The target is a putative two-component system sensor protein with an Hpt domain, from Bradyrhizobium.

Target sequence: MTDLVQFDESVYQILVSELGEEDALEVLRTFLDDTSGKFSTLATKFEDRLELRREAHSIKSSSATFGFSVLSRLCRELEVGSATMEPAQMLEMVQKMQQSFEQAVVFAETNLLKSGATAA

Starting minibinder sequence: MNRGVKRLLLIFLAFNNISKSELDRYLRESGFYPKQPLGSIEPEHFLEIMEIDIKSREEYKRFLDAIIEFVKGRKSAELFIRIFEKLKNQ

This is the structural model for those sequences.
């Protein structure tokens, strides 16, 4: 287990209990697609503090819902600190967030999406 | 209110970058009055604190219909509408 992904299964299972596994997986797939798009945008606009804060807030909220606690924590750190970070610090934070998300994608594809359906 | 509905709302707001205050305004304009302003509720407490006084199954269905109208035309609307319709009819 790397430091950039720490899955809180209890949080995810609450979502499953609320929606059913099939619907939880569909929302999870949508989260992965939405968040991938947000990181593509952030990779080109990491010096725009307002945009970074808005996107960090959104990813923080959605990632927490699925139990991706490391990604959520990194997003909170950027959201809180973006007003005072230097550009190099902001770039470093965005890179950490993206690495954490990439590992969350691998984790989800390996452990959540395959267990619920044919490995597609 | 079903905690799944509340959680779906939080996720939907996050996907679309919509504030809890915007949802609050929409609900009040639609005749549904949260017991507290939604914008004042910390995200980690939303599921526990957000409450709307819904007194019947018919009123609950009307509430979910209002949510479905709110969702229409926004990112991922088709998925969220399908799930809200399912929850409405459970």
């Amino acid at each position: 287990m790397t430091d950039l992904v720490q899955f809180d299964e209890s949080v995810y299972q609450i979502l499953v209990s609320e929606l059913g596994e099939e619907d939880a997986l569909e929302v999870l797939r949508t989260f992965l697609d939405d968040t991938s798009g947000k990181f593509s945008t952030l990779a080109t606009k990491f010096e725009d503090r307002l945009e970074l804060r808005r996107e960090a807030h959104s990813i923080k909220s959605s990632s927490a819902t699925f139990g991706f606690s490391v990604l959520s924590r990194l997003c909170r750190e950027l959201e809180v600190g973006s007003a005072t970070m230097e550009p190099a610090q902001m770039l470093e934070m965005v890179q950490k967030m993206q690495q954490s998300f990439e590992q969350a994608v691998v984790f989800a594809e390996t452990n959540l999406l395959k267990s619920g359906a044919t490995a597609a | 209110m079903n905690r799944g509905v509340k959680r779906l709302l939080l996720i939907f707001l996050a996907f679309n970058n919509i504030s809890k205050s915007e949802l609050d305004r929409y609900l009040r304009e639609s005749g549904f009055y949260p017991k507290q302003p939604l914008g004042s509720i910390e995200p980690e407490h939303f599921l526990e604190i957000m409450e709307i006084d819904i007194k019947s199954r018919e009123e609950y269905k009307r509430f979910l219909d209002a949510i479905i109208e709110f969702v229409k035309g926004r990112k991922s609307a088709e998925l969220f509408i399908r799930i809200f319709e399912k929850l409405k009819n459970q």

Every structure and outcome here is computed, and none comes from a measurement.

Trial 1. Is tyrosine in place of Phe15, in the binder's first helix, predicted to sacrifice binding strength?

Result: No, predicted strength is preserved, and the starting design remains the incumbent, the best design so far. Phe15 rests against the target's Thr30, Phe31 and Asp34. Tyrosine keeps that packing and adds hydrogen bonds to Thr30 and the backbone of Val27 and Phe31, plus a backbone hydrogen bond with Lys38. These bring no clear gain, perhaps because they only repay the cost of taking a hydroxyl out of water.

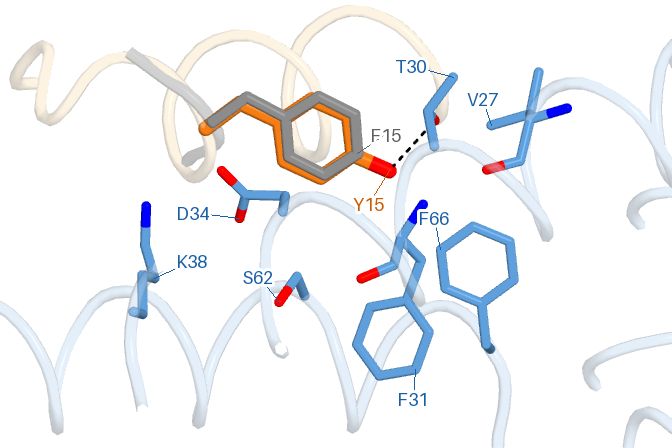
Tyrosine (orange) in place of the binder's Phe15 (gray), with target residues in blue, including Val27, Thr30, Phe31 and Asp34. These views use one predicted model apiece and draw its polar contacts as dashes; the text follows the consensus of the predictions, so the two can differ.

Trial 2. Is the variant with lysine in place of Ile11, also in the first helix, predicted to be the better binder?

Result: No, it is predicted to be far worse than the incumbent. Ile11 nestles among the target's Val27, Thr65 and Phe66, a largely nonpolar patch. With lysine, the binder cannot be placed reliably on the target, so there are no new contacts to interpret. The cost of burying a charge in that patch is a likely cause.

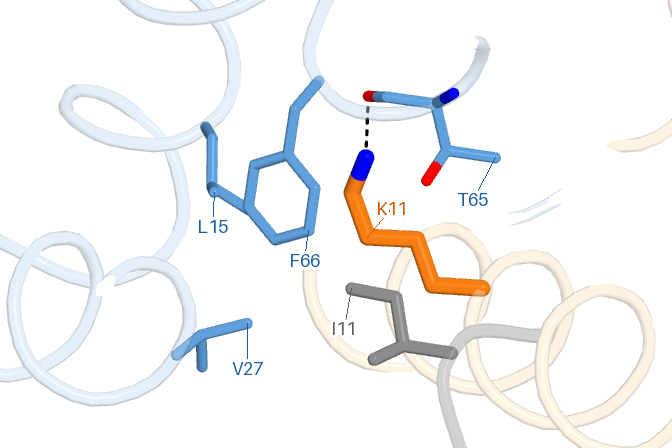
Lysine in place of the binder's Ile11, with target residues Leu15, Val27, Thr65 and Phe66.

Trial 3. Does histidine in place of Arg82, in the binder's fourth helix, strengthen predicted binding?

Result: No, modelled binding stays about the same, and the incumbent stands. Arg82 forms a salt bridge with the target's Glu26, whereas the shorter, mostly neutral histidine only grazes the target's Asp23. That bridge appears to be dispensable.

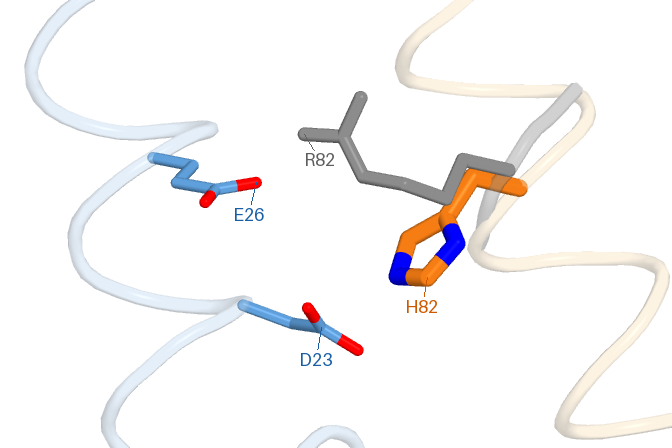
Histidine in place of the binder's Arg82, with target residues Asp23 and Glu26.

Trial 4. Suppose you are deciding whether to order the variant with lysine in place of Arg3, in the binder's first helix. Is it expected to bind better or worse than the incumbent?

Result: Neither, it is expected to bind about as well, so arginine stays. Arg3 lies against the target's Glu18 and pairs with its charge. Lysine is also positive but makes only glancing contact with Glu18, which suggests that a close pairing is not essential here.

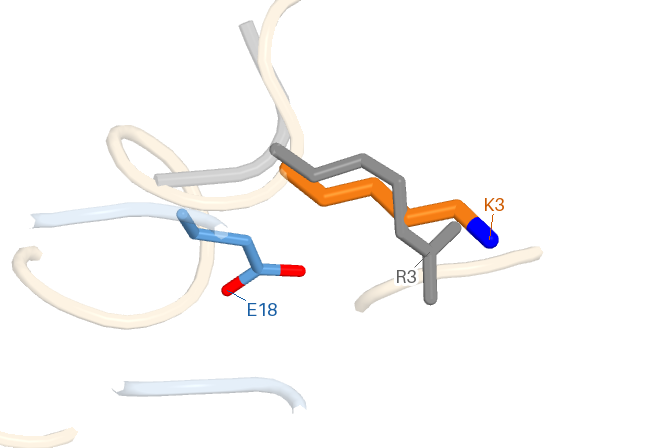
Lysine in place of the binder's Arg3, with the target's Glu18.

Trial 5. Is predicted binding impaired by histidine in place of the same Arg3?

Result: No, it is preserved in the prediction, and the incumbent is unchanged. Histidine gives up the salt bridge and scarcely reaches the target's Glu18, while the binder's Gly4 gains a backbone hydrogen bond to that glutamate. The new bond may compensate, or there may be little loss to make up.

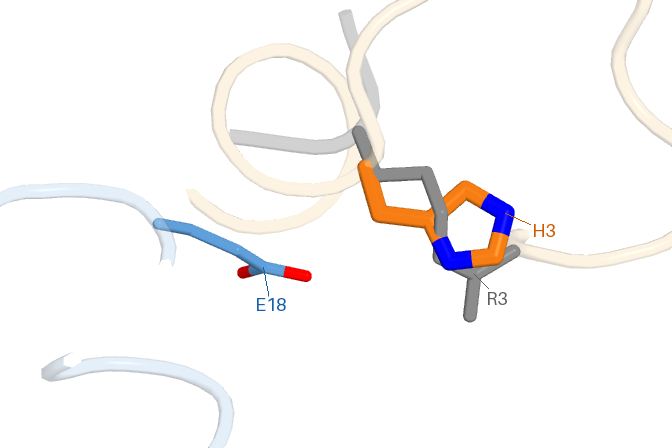
Histidine in place of the binder's Arg3, with the target's Glu18.

Trial 6. Does asparagine in place of the binder's Arg3 sacrifice computed binding strength?

Result: No, computed strength holds, and the incumbent stays. The short, neutral amide only brushes the target's Glu18, and the binder's Arg7 trades contact with the target's Thr65 for Ile14. With lysine, histidine and asparagine all tolerated, position 3 seems to contribute little in this design.

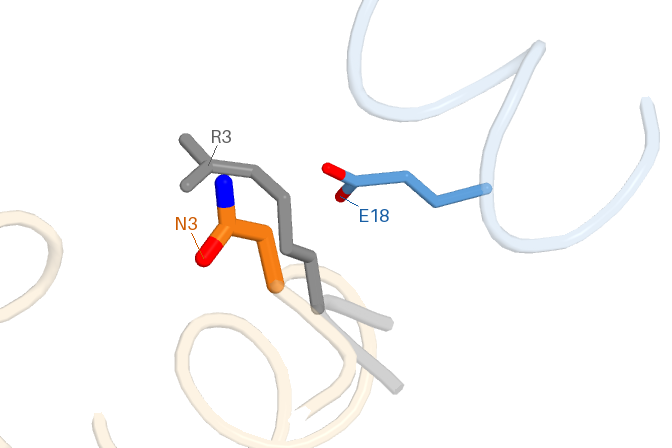
Asparagine in place of the binder's Arg3, with the target's Glu18.

Trial 7. Is the variant with arginine in place of Lys75, in a binder loop, predicted to be the better binder?

Result: No, it is predicted to be comparable, and lysine is retained. Either side chain forms a salt bridge with the target's Asp34 while sitting near the target's positive Lys38. The balance of attraction and repulsion probably changes little.

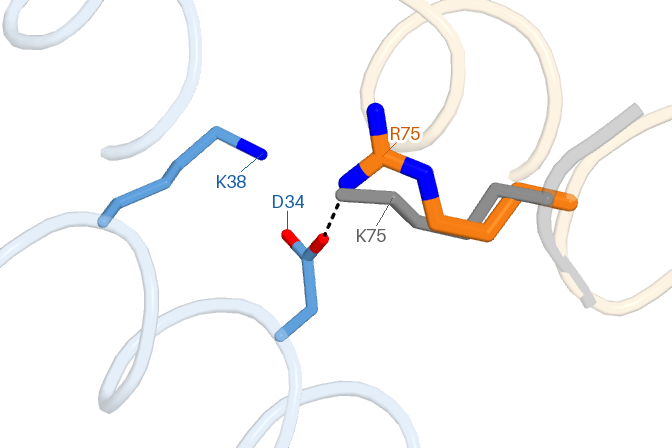
Arginine in place of the binder's Lys75, with target residues Asp34 and Lys38.

Trial 8. Does histidine in place of Gly4, in the binder's first helix, strengthen modelled binding?

Result: No, modelled binding gets weaker, so the incumbent keeps glycine. Gly4 has only faint contact with the target's Glu18 and Leu19, and histidine presses against both. More contact need not mean a better fit: the ring may crowd a place where the helix runs close to the target.

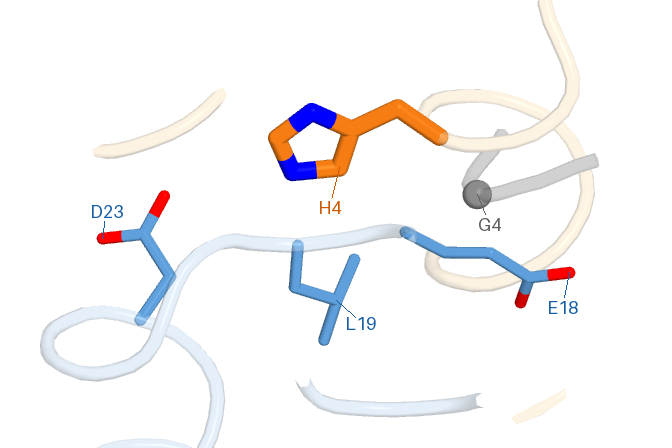
Histidine in place of the binder's Gly4, with target residues Glu18, Leu19 and Asp23.

Trial 9. You are weighing an order for the variant with tyrosine in place of Ser76, in a binder loop. Is it expected to bind better or worse than the incumbent?

Result: Better; predicted binding improves, and this variant becomes the incumbent. The small serine hardly reaches the target's Thr30. Tyrosine lies against Thr30 and Asp34 and forms a hydrogen bond to Asp34. Its ring plausibly covers surface that serine leaves open, while its hydroxyl suits the acidic surroundings.

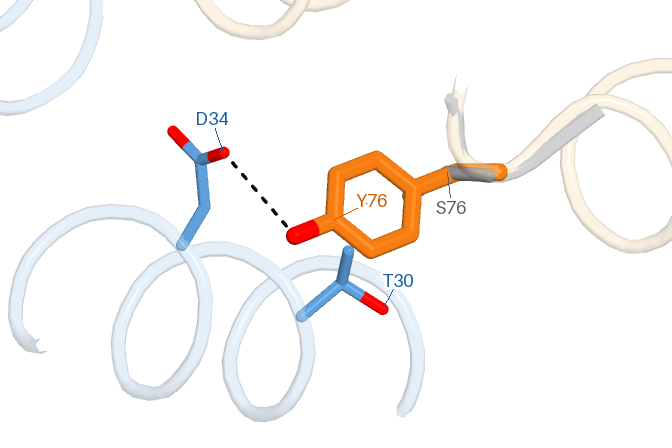
Tyrosine in place of the binder's Ser76, with target residues Thr30 and Asp34.

Trial 10. Is predicted binding impaired by arginine in place of Ile11, in the new incumbent's first helix?

Result: Yes, it is predicted to be severely impaired, and isoleucine stays. Arginine keeps contact with the target's Thr65 and Phe66, exchanges Val27 for Leu15, and hydrogen-bonds to the side chain and backbone of Thr65. Elsewhere, the binder's Tyr76 gains hydrogen bonds to the target's Asp33 and the Asp34 backbone. However, binder Arg7 loses its packing with target Leu15 and Thr65, as does binder Ala14 with target Ser58. As with lysine, a long, charged side chain seems ill suited to this nonpolar site.

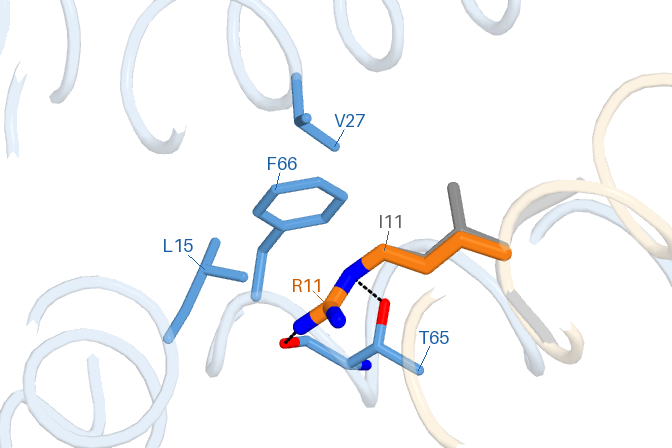
Arginine in place of the binder's Ile11, with target residues Leu15, Val27, Thr65 and Phe66.

Trial 11. Is the variant with aspartate in place of Pro43, in a binder loop, predicted to be the better binder?

Result: Yes, it is predicted to be better, and the incumbent now carries Asp43 along with Tyr76. Proline just skims the target's Ser61, and its side chain cannot form hydrogen bonds. Aspartate forms one with that serine. This polar match may explain the gain, though freeing the loop from proline's rigid ring could also contribute.

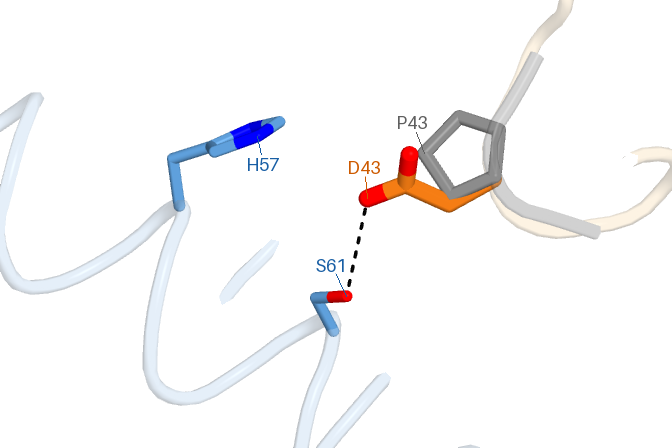
Aspartate in place of the binder's Pro43, with target residues His57 and Ser61.

Trial 12. Does glutamate in place of the binder's new Asp43 strengthen computed binding?

Result: No, computed binding stays about the same, and aspartate is kept. The longer side chain moves the hydrogen bond from the target's Ser61 to its His57. This polar patch apparently offers a partner to a carboxylate at either reach.

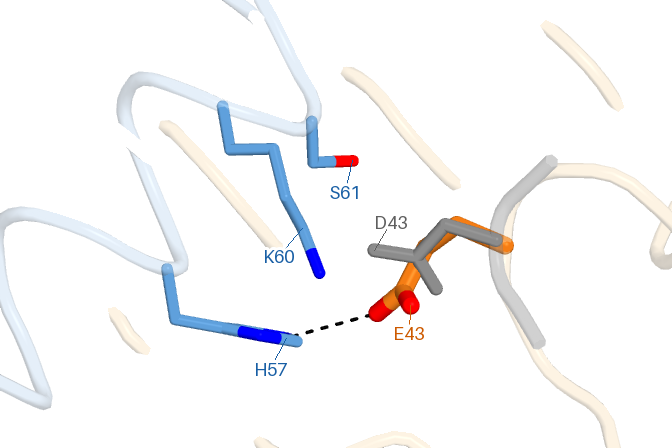
Glutamate in place of the binder's Asp43, with target residues His57, Lys60 and Ser61.

Trial 13. You could order the variant with valine in place of Leu47, in a binder loop. Is it expected to bind better or worse than the incumbent?

Result: Better; expected binding improves, and Val47 joins Asp43 and Tyr76 in the incumbent. Leucine has no lasting contact with the target, and the smaller valine only grazes the target's Glu18. Elsewhere, binder Arg3 regains its packing and salt bridge with Glu18, both absent in the previous incumbent, and binder Phe15 reaches target Val27. Binder Arg7 loses contact with target Thr65, and Tyr76 loses a hydrogen bond to target Asp34. The binder may settle a little differently, but these mixed shifts do not clearly explain the gain.

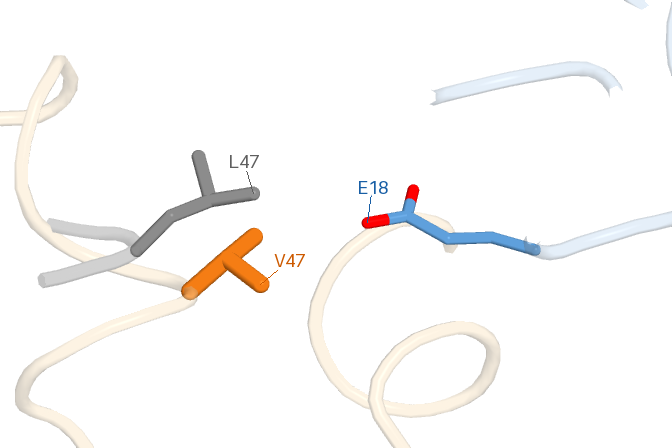
Valine in place of the binder's Leu47, with the target's Glu18.

Trial 14. Is modelled binding impaired by aspartate in place of Ser56, in a binder loop?

Result: No, modelled binding is preserved, and the incumbent stands. Neither residue makes a persistent contact with the target, so the added charge is probably too remote to matter.

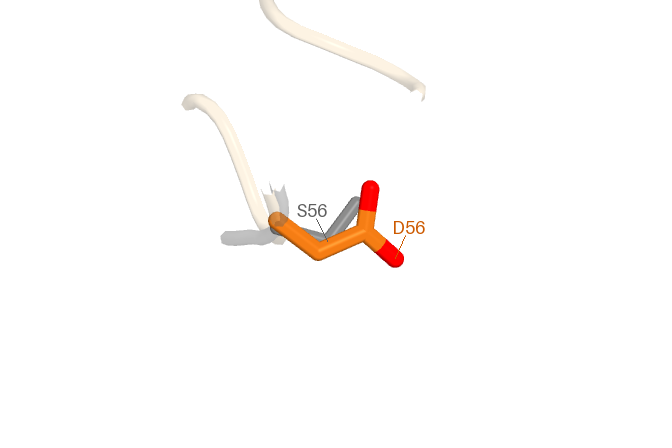
Aspartate in place of the binder's Ser56, with no target residue near enough to be drawn.

Trial 15. Does lysine in place of Arg7, in the binder's first helix, sacrifice predicted binding strength?

Result: No, predicted strength is maintained, and arginine stays. Lysine keeps the packing against the target's Leu15 and Glu18 and the salt bridge to Glu18, and also meets Thr65. Binder Ile11 regains contact with target Phe66, and binder Tyr76 its hydrogen bond to target Asp34. Meanwhile, packing is lost between binder Arg3 and target Glu18, and between binder Phe15 and target Val27 and Ser62. With the charge pair conserved, these exchanges seem to cancel.

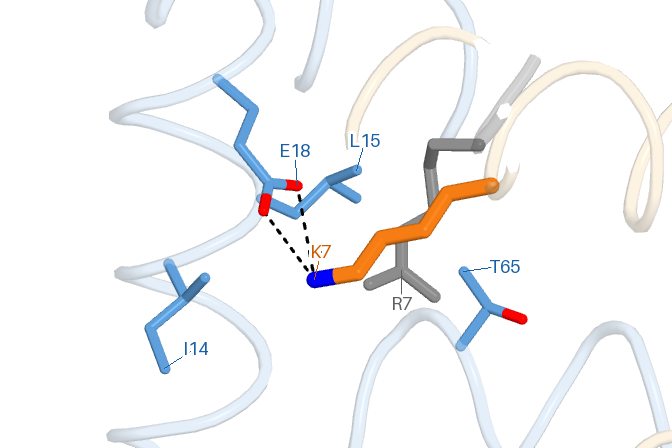
Lysine in place of the binder's Arg7, with target residues Ile14, Leu15, Glu18 and Thr65.

Trial 16. Is the variant with alanine in place of Gly4, in the first helix, predicted to be the better binder?

Result: No, it is predicted to be comparable, and the incumbent keeps glycine. Like glycine, alanine touches the target's Glu18 and Leu19 only lightly. Together with the histidine trial, this suggests room for a methyl group but not for a ring.

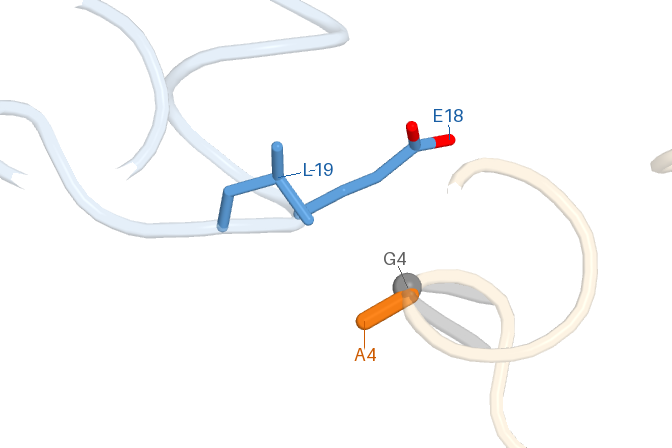
Alanine in place of the binder's Gly4, with target residues Glu18 and Leu19.

The best design of the series has aspartate in place of Pro43, valine in place of Leu47 and tyrosine in place of Ser76. It is predicted to bind far better than the start, and its interface is modelled with confidence.

Its sequence: MNRGVKRLLLIFLAFNNISKSELDRYLRESGFYPKQPLGSIEDEHFVEIMEIDIKSREEYKRFLDAIIEFVKGRKYAELFIRIFEKLKNQ

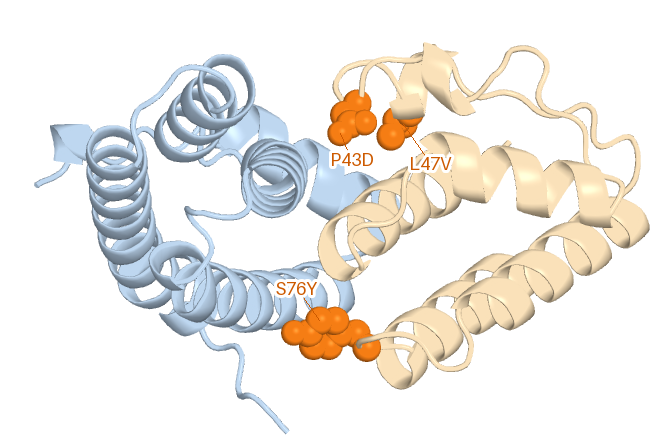
The whole final complex, with the target pale blue, the binder pale orange and the side chains that differ from the start as orange spheres.

Against this target, the predictions favor nonpolar packing from the binder's first helix, surrounded by polar contacts. Binder position 11 does best with isoleucine, beside the target's Val27 and Thr65, and position 15 accepts either phenylalanine or tyrosine against the target's Thr30, Phe31 and Asp34. In the binder's loops, the predictions favor tyrosine at 76 over the target's Thr30 and Asp34, an acidic side chain at 43 facing the target's His57 and Ser61, and, for less clear reasons, valine at 47.

Arginine and lysine serve about equally at binder positions 7 and 75, opposite the target's Glu18 and Asp34 respectively, while the salt bridges from positions 3 and 82 each appear optional in the starting design. The binder's Leu8, Ala14, Asn17, Leu79, Ile83 and Lys86 also line the modelled interface, but their preferences are untested. The predictions argue against a bulky residue such as histidine at binder position 4, where glycine or alanine fits, and most strongly against a long, positively charged side chain at position 11.